# Nanobody mutations at a site on an actinomycete NAD(P)H-hydrate dehydratase

This site on an NAD(P)H-hydrate dehydratase from Actinomycetota mixes aromatic and aliphatic side chains with charges of both signs, spread across helices and loops. A binder must cover the nonpolar surface while accommodating the polar groups beside it. All structures and binding outcomes described here come from computation, with no experimental measurement.

Target sequence: MGMRTRLLAPIAPTSHKYLRGRVGIIAGSDKYPGAAVLCVGGARRGGAGYIKFFDTYSFDSNLFSNTPSRATNLVLQRYPDVVALRKFSSTDCDAIVVGSGSPKIRSIPFAPFTVLDSSAMKRASKVSKNSIIIMTPHEGEARELGFDTSDREECARKMAQEFSAYVVLKGAKTIIAARSGLLHVDKNGSSDLSTAGTGDILAGLIGSMLASWQPDSDEQIIEVIAYAVKAHGLAGKLAATQGLPVVATDILDALPKIFLKN

Starting nanobody sequence: EVQLQESGGGLVQAGGSLRLSCAASGRISSINRMGWFRQAPGKEREFVAEIKWGGSRTYYADSVKGRFTISRDNAKNTVYLQMNSLKPEDTAVYYCAAEAWFVWEFGYWGQGTQVTVSS

Co-folded model of the target and the binder:
């Protein structure tokens, strides 16, 4: 299966939205609620028919509140069409994204795909054995996890094997590795995408695309992830045409524009 | 490109059964989902059933649930529609369709096969 030149087409009227997938987002905190907004923003562009945002109080220790968390309020203010869940319960999601800023959590709800970004990667052991794990480290995070980044392809392969996961080692050339040794190099990134928050968008986008396309093999899973990474990189390049350093919200604004039907 | 060839249409009495086949050829690896649609005279084309190419997930229109079954044979690159308990309102041209990876619509279509259910 090769990369297509067209990124995403509009949802056809004949497609049932349930078959486009449900993605659940656990991201942000009272201290860093913006990470939730960025992660949800990325997920909104990956084609999932439903985006469920899990209130951080539902996953933080014994907290219970009749009021939504700061992160939930910010998400709903920006994206009122997102489903916010206040209670710890089964998610019925095709993918779960555990993004940056997320609080300490007791467990991760089951989904066929689980994306772990940032500090959430340290919680891989809390993911169901029946879930396919995707980890999205940058080089610093890979080093913090104990991996030598001098050979980036080998680093990604070793991480994939160690965690029984797909690894997205972010950089100007992002490396995508499966436990099997299958590997893809994306060349659409740039150093302009190294600013804070751009990774949050990518994590959400990957989760949403996994939910909507539901790949079945190593090759298909890597191609879906690579498609998300490529879209993110192209959005960064489009944003960079303004002549100013790219910030995360520029990526959000650019993503819809790279999905042209012509 | 992907080419689709339907077969198995025909005339059948109400309450009867019929099995449609759709053989796919060409760039089979590009297929994500296969489906069946139908169009009765003077009506819009409507969704009938779909199946995930690489898995077992299926979905059916409410009007055919419990009566129709979509299945696949990966060795033959073929999708089937088993139609049971047929009704006169099932009379239509039935189209096989395929959705390619990274395209959100069914973009490949067969030429259609007529199904006529007599009372």
């Amino acid at each position: 299966m090769g990369m297509r030149t067209r990124l995403l087409a509009p949802i056809a009227p004949t497609s049932h939205k349930y078959l486009r997938g449900r993605v659940g987002i656990i991201a942000g905190s009272d201290k860093y609620p913006g990470a939730a907004v960025l992660c949800v923003g990325g997920a909104r562009r990956g084609g999932a028919g439903y985006i469920k945002f899990f209130d951080t109080y539902s996953f933080d220790s014994n907290l219970f509140s009749n009021t939504p968390s700061r992160a939930t309020n910010l998400v709903l203010q920006r994206y009122p069409d997102v489903v916010a869940l206040r209670k710890f319960s089964s998610t019925d999601c095709d993918a779960i994204v555990v993004g940056s800023g997320s609080p300490k959590i007791r467990s991760i709800p089951f989904a066929p795909f689980t994306v772990l970004d940032s500090s959430a990667m340290k919680r891989a052991s809390k993911v169901s054995k029946n879930s396919i794990i995707i980890m999205t480290p940058h080089e610093g995070e890979a080093r913090e996890l104990g991996f030598d980044t001098s050979d980036r392809e080998e680093c990604a392969r070793k991480m994939a094997q160690e965690f029984s996961a797909y690894v997205v080692l972010k950089g100007a050339k992002t490396i995508i590795a499966a436990r099997s040794g299958l590997l893809h190099v994306d060349k659409n990134g740039s150093s302009d995408l190294s600013t804070a928050g751009t990774g949050d968008i990518l994590a959400g986008l990957i989760g949403s695309m996994l939910a909507s396309w539901q790949p079945d093999s190593d090759e298909q899973i890597i191609e879906v992830i690579a498609y998300a990474v490529k879209a993110h990189g192209l959005a960064g390049k489009l944003a960079a045409t303004q002549g100013l350093p790219v910030v995360a919200t520029d990526i959000l604004d650019a993503l819809p524009k790279i999905f042209l039907k012509n | 490109e992907v080419q689709l060839q339907e077969s198995g249409g025909g005339l059948v009495q109400a309450g009867g059964s019929l099995r449609l086949s759709c053989a796919a050829s060409g760039r089979i690896s590009s297929i994500n989902r296969m489906g069946w649609f139908r169009q009765a005279p003077g009506k819009e084309r409507e969704f009938v059933a779909e199946i995930k190419w690489g898995g077992s997930r299926t979905y059916y229109a409410d009007s055919v649930k419990g009566r129709f079954t979509i299945s696949r044979d990966n060795a033959k690159n073929t999708v089937y529609l088993q139609m049971n308990s047929l009704k006169p309102e099932d009379t239509a041209v039935y189209y096989c369709a395929a959705e390619a990876w990274f395209v959100w619509e069914f973009g490949y279509w067969g030429q259609g096969t007529q199904v006529t259910v007599s009372s």

Residues are numbered sequentially along each chain, without an antibody numbering scheme. Mutations are always in the binder, and each trial is compared with the baseline, the best design so far.

## 1. Y59K and F102H

With Y59K and F102H, the binder is expected to bind far less tightly. In the baseline, Y59 in CDR2 rests against target L19, and F102 in CDR3 lies on target W213, E223, V224 and Y227. The variant cannot be placed reliably. Both replacements are more polar and may suit these surfaces poorly, but their effects are not separable.

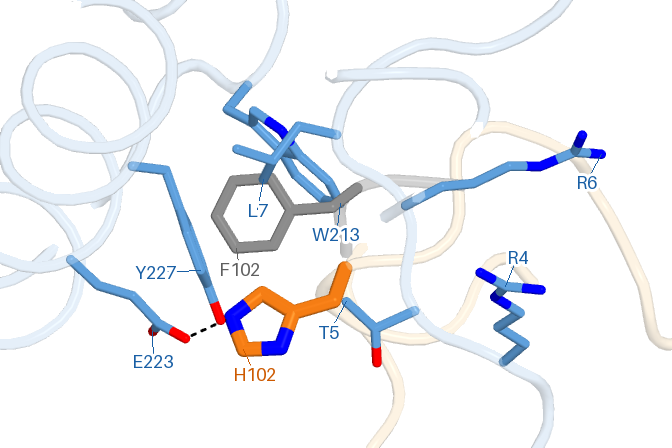
F102H near target W213, E223 and Y227, with the old side chain gray, the new one orange and target residues blue. Dashes in these pictures mark polar contacts in a single prediction; a bond that most other predictions lack is treated as absent in the text.

## 2. F102S and F106Y

Should F102S and F106Y be adopted, the target is predicted to be held much more weakly. No dependable binding geometry emerges. Serine would leave much of the helical surface under F102 uncovered, whereas F106, also in CDR3, only grazes target T14. Position 102 is the likelier cause, though it is not isolated.

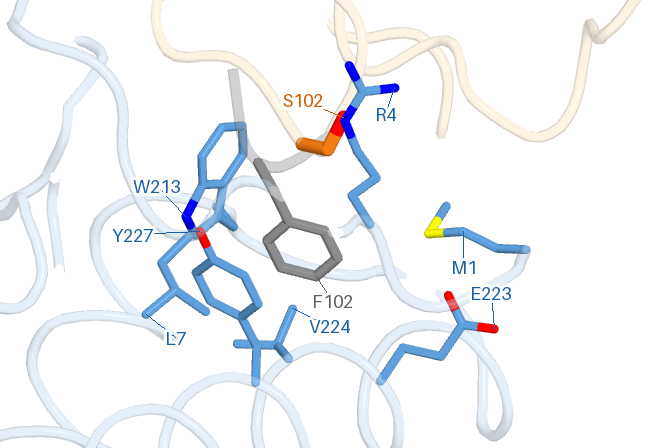
F102S, overlaid on the baseline pose, near target W213, E223, V224 and Y227.

## 3. F102V and W104E

Swapping in F102V and W104E leaves a far weaker predicted binder. Baseline W104 in CDR3 lies against target R20 and W213 and forms backbone hydrogen bonds with S15 and R20. The variant's position is uncertain. Shrinking one large hydrophobic side chain and replacing another with a carboxylate plausibly removes too much nonpolar contact.

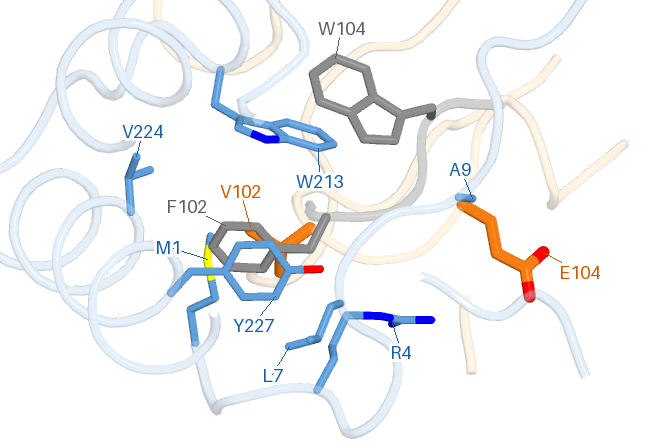
W104E and F102V, overlaid on the baseline pose, near target W213, V224 and Y227.

## 4. Y59H

With Y59H, the binder is expected to bind about as tightly, and the baseline stands. Histidine gives up the contact with target L19 and only brushes Q214. Binder E99 also takes over from N32 against target W213. The L19 contact therefore appears dispensable.

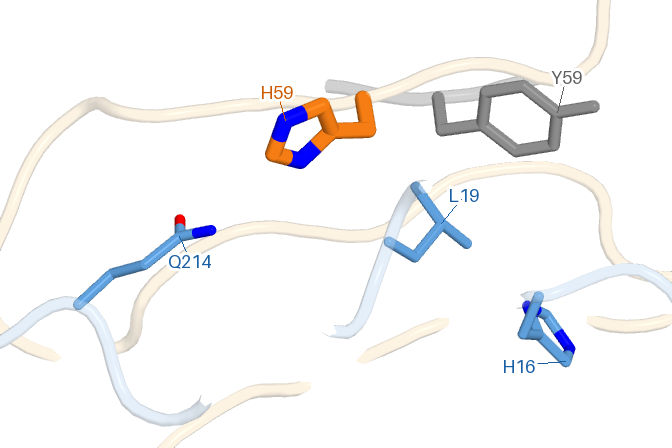
Y59H near target H16, L19 and Q214.

## 5. Y59P and F102M

Should Y59P and F102M be adopted, the modelled hold on the target is weaker. The complex is too uncertain for new contacts to be assigned. Proline could distort the backbone at 59, and flexible methionine may cover the target's W213 and Y227 less well than phenylalanine.

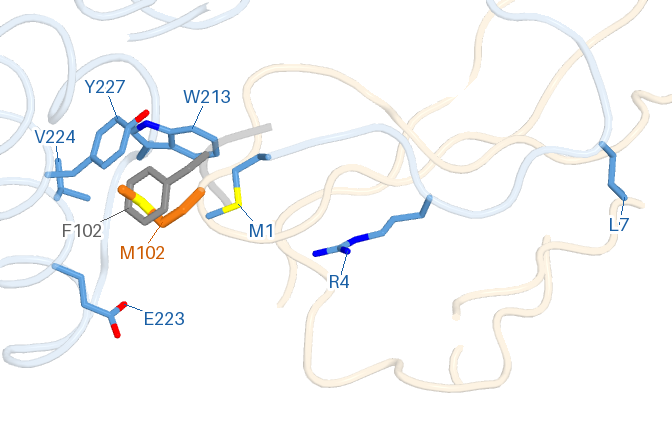
F102M near target W213, E223, V224 and Y227.

## 6. E99D and W104F

Swapping in E99D and W104F is predicted to give a much weaker binder. E99 in CDR3 has only marginal contact with target W213, while W104 engages both R20 and W213. The variant has no well-defined placement. Phenylalanine may be too small to replace the indole, although the shorter acid at 99 could also contribute.

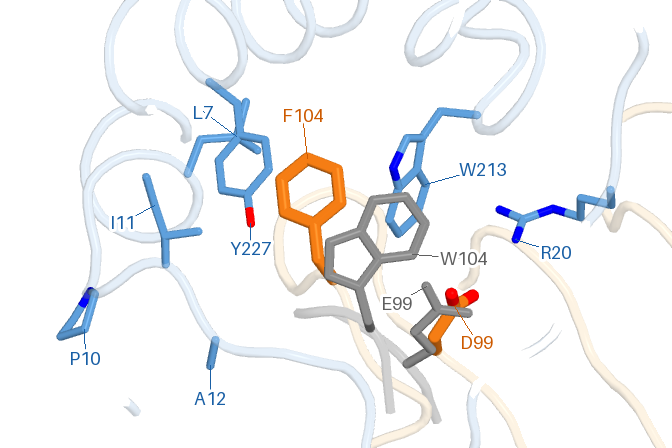
W104F and E99D near target A12, R20, W213 and Y227.

## 7. E99Q

With E99Q, the binder is expected to bind more tightly, and this variant becomes the baseline. Glutamine settles against target W213, which glutamate scarcely reaches. The two are similar in size, so the gain may reflect the lower cost of bringing a neutral amide against an aromatic surface.

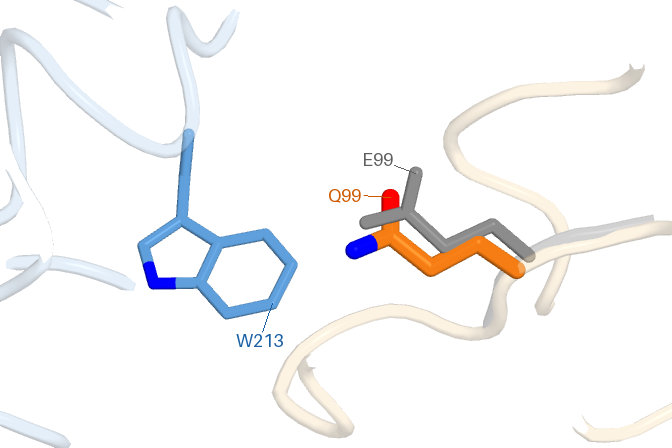
E99Q beside target W213.

## 8. R33S and Y59D

Should R33S and Y59D be adopted, the target is predicted to be held more weakly. In the current baseline, R33 in CDR1 hydrogen-bonds to the backbone of target S212, and both R33 and Y59 lie against target R20.

Serine removes the like-charge pairing with R20 but makes no lasting contact. The binder shifts, D59 meets target H16 and L19, and binder K52 loses its salt bridge to D216. These losses may outweigh any relief of repulsion.

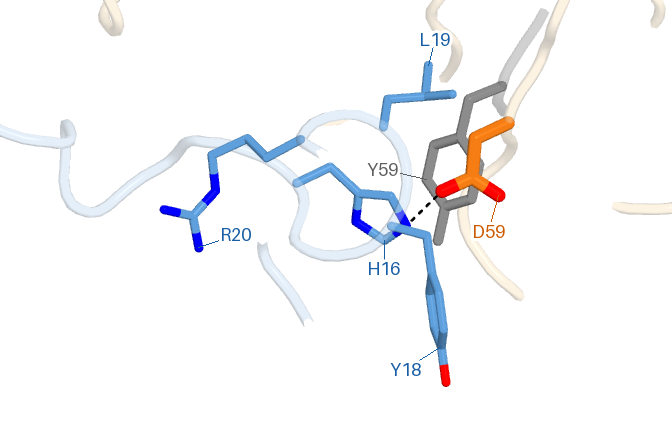
Y59D near target H16, Y18, L19 and R20.

## 9. K52L and W101R

Swapping in K52L and W101R leaves a weaker predicted binder. K52 in CDR2 normally pairs with target D216 and hydrogen-bonds to the Q214 backbone, while W101 in CDR3 covers W213, P215 and Q220. No reliable complex is obtained. Leucine cannot supply those polar bonds and arginine puts charge on a partly nonpolar surface, so either could be responsible.

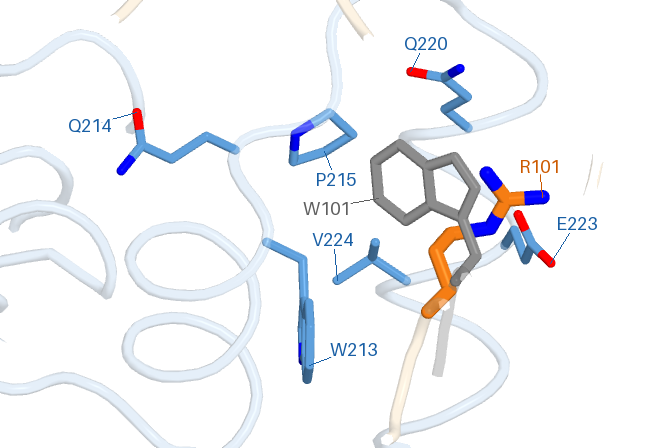
W101R near target W213, P215, Q220 and V224.

## 10. F102L and E105G

With F102L and E105G, the binder is expected to bind more tightly, and both join Q99 in the baseline. L102 retains contact with target E223 and Y227 and exchanges V224 for W213. Glycine at 105, in CDR3, forfeits a salt bridge to target R6.

Binder W101 gains contact with V224 and a hydrogen bond to E223. A smaller hydrophobic neighbor or a more flexible loop may let this tryptophan seat better, but neither mutation can be credited alone.

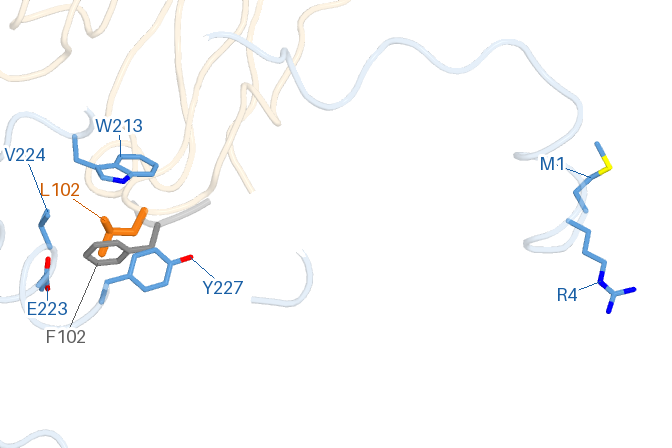
F102L near target W213, E223, V224 and Y227.

## 11. W101V and L102F

Should W101V and L102F be adopted, the computed hold on the target is far weaker. The binder's placement becomes unreliable. Valine can neither span the target surface from W213 to V224 nor donate tryptophan's hydrogen bond to E223. Restoring phenylalanine at 102 evidently does not compensate and may add to the loss.

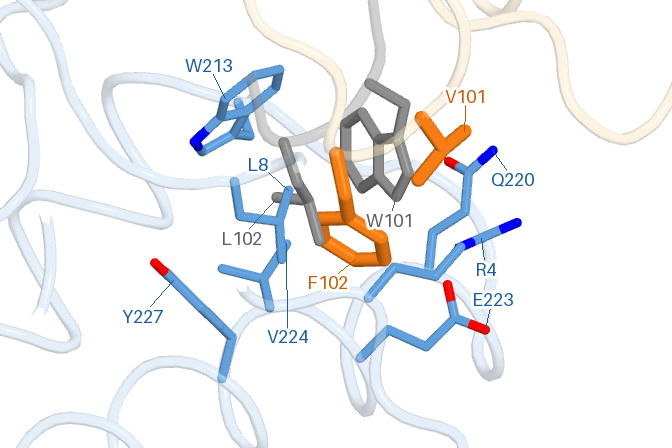
L102F and W101V near target W213, Q220, E223, V224 and Y227.

## 12. R33F and Y59F

Swapping in R33F and Y59F is predicted to give a much stronger binder, which becomes the baseline. R33 gives up hydrogen bonds to target Q214 and the S212 backbone, and Y59 loses its own to Q214. Both phenylalanines lie against R20 and Q214.

Elsewhere, binder F47 and E50 engage target Y18 and N32 bonds to the W213 backbone, while Q99 leaves W213. Neutral rings may suit R20 because they can lie against an arginine without repelling it. The gain belongs to the pair.

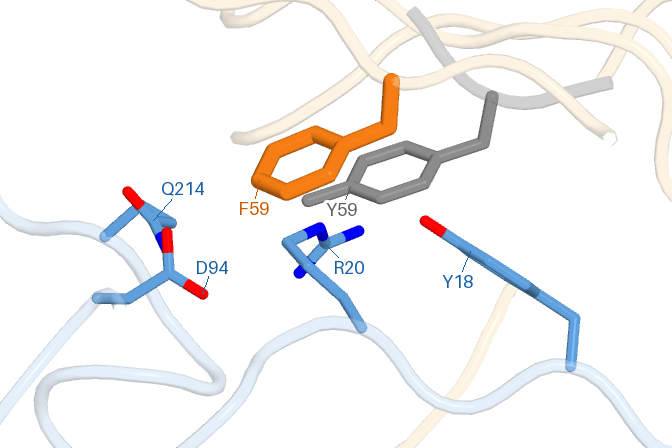
Y59F near target Y18, R20, D94 and Q214.

## 13. F33D and F59D

With F33D and F59D, the binder is expected to bind far less tightly. Although their charge complements target R20, neither aspartate pairs with it. The binder moves, with D33 hydrogen-bonding to target S15 and D59 to H16. Framework contacts of F37 with target H16 and F47 with Y18 are lost. Short carboxylates appear unable to replace the rings' broad contact.

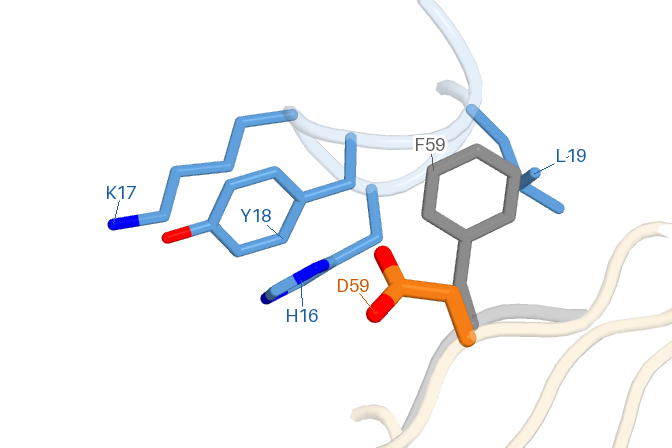
F59D near target H16, K17, Y18 and L19, with the baseline binder overlaid on the new pose.

## 14. K52R and L102F

Should K52R and L102F be adopted, the target is predicted to be held much more weakly. R52 preserves hydrogen bonds to target Q220 and the Q214 backbone and forms a salt bridge with D216. F102 extends contact beyond W213 to E223, V224 and Y227.

However, binder W101 loses E223 and V224, and W104 loses a hydrogen bond to target Y227. The larger ring may crowd both tryptophans, though a contribution from R52 is not excluded.

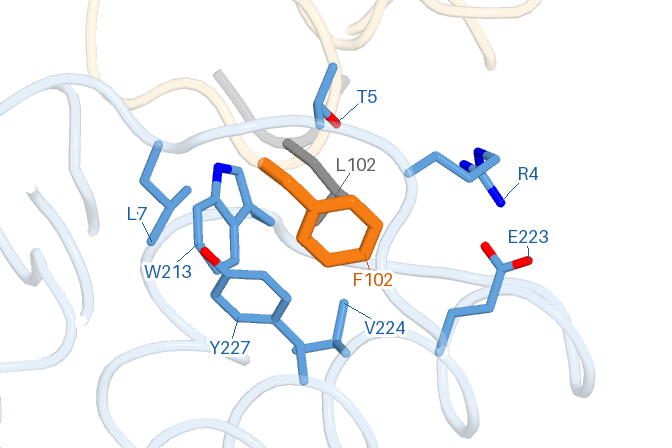
L102F near target W213, E223, V224 and Y227.

## 15. F33L

Swapping in F33L leaves a far weaker predicted binder. Leucine loses the contacts with target R20 and Q214 and only skims L19. The binder shifts, breaking the hydrogen bonds from N32 to the target's W213 backbone and from E50 to Y18. This single mutation suggests that hydrophobicity alone is insufficient and that the flat ring matters.

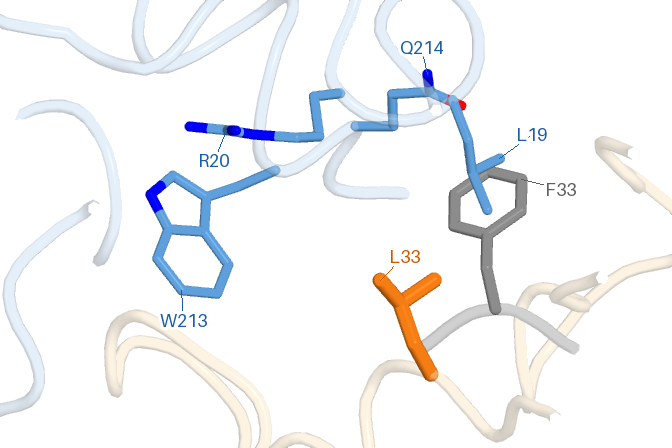
F33L near target L19, R20, W213 and Q214.

## 16. W101Y

With W101Y, the binder is expected to bind far less tightly. Tyrosine still touches target Q220 and V224 and bonds to the Q220 backbone, but it loses W213, P215 and the hydrogen bond to E223. Binder K52 also disengages from D216 and Q220. The indole's breadth and the position of its NH probably both matter.

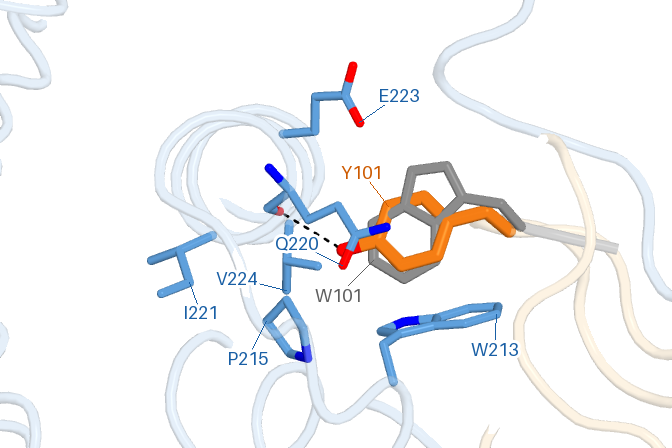
W101Y near target W213, P215, Q220, E223 and V224.

## Final design and what the predictions favor

The best design is the baseline from trial 12, carrying R33F, Y59F, E99Q, F102L and E105G. Its interface is modelled with confidence, and it is predicted to bind far more tightly than the starting nanobody.

Final sequence: EVQLQESGGGLVQAGGSLRLSCAASGRISSINFMGWFRQAPGKEREFVAEIKWGGSRTFYADSVKGRFTISRDNAKNTVYLQMNSLKPEDTAVYYCAAQAWLVWGFGYWGQGTQVTVSS

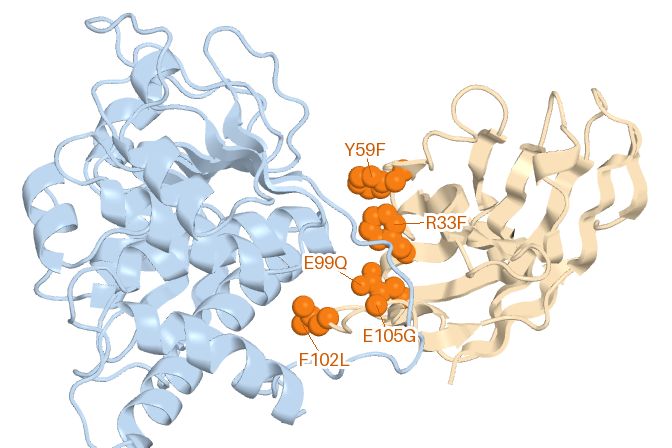
The whole final complex, with the target pale blue, the binder pale orange and side chains that differ from the start as orange spheres.

On the target's helices, the predictions favor tryptophans at binder positions 101 and 104. W101 covers W213, P215, Q220 and V224 and bonds to E223. W104 lies among I11, G46, G47, M209, W213, Y227 and F259, although it is only ever mutated in pairs. Between them, a medium-sized hydrophobic residue, L102, appears to suit W213, with glycine accepted at 105.

At the target's loops, the predictions favor phenylalanines at 33 and 59 against R20 and Q214. Neutral Q99 hydrogen-bonds to R20, and E50 forms a salt bridge with it. Binder K52 meets Q214, D216 and Q220, R57 pairs with D94, and F37, F47, F106 and W109 cover the H16 and Y18 patch.

The clearest substitutions to avoid are leucine at 33 and tyrosine at 101. Paired mutations also argue against aspartates at 33 and 59, small or polar residues at 102, replacing W104, and restoring F102 in the later designs.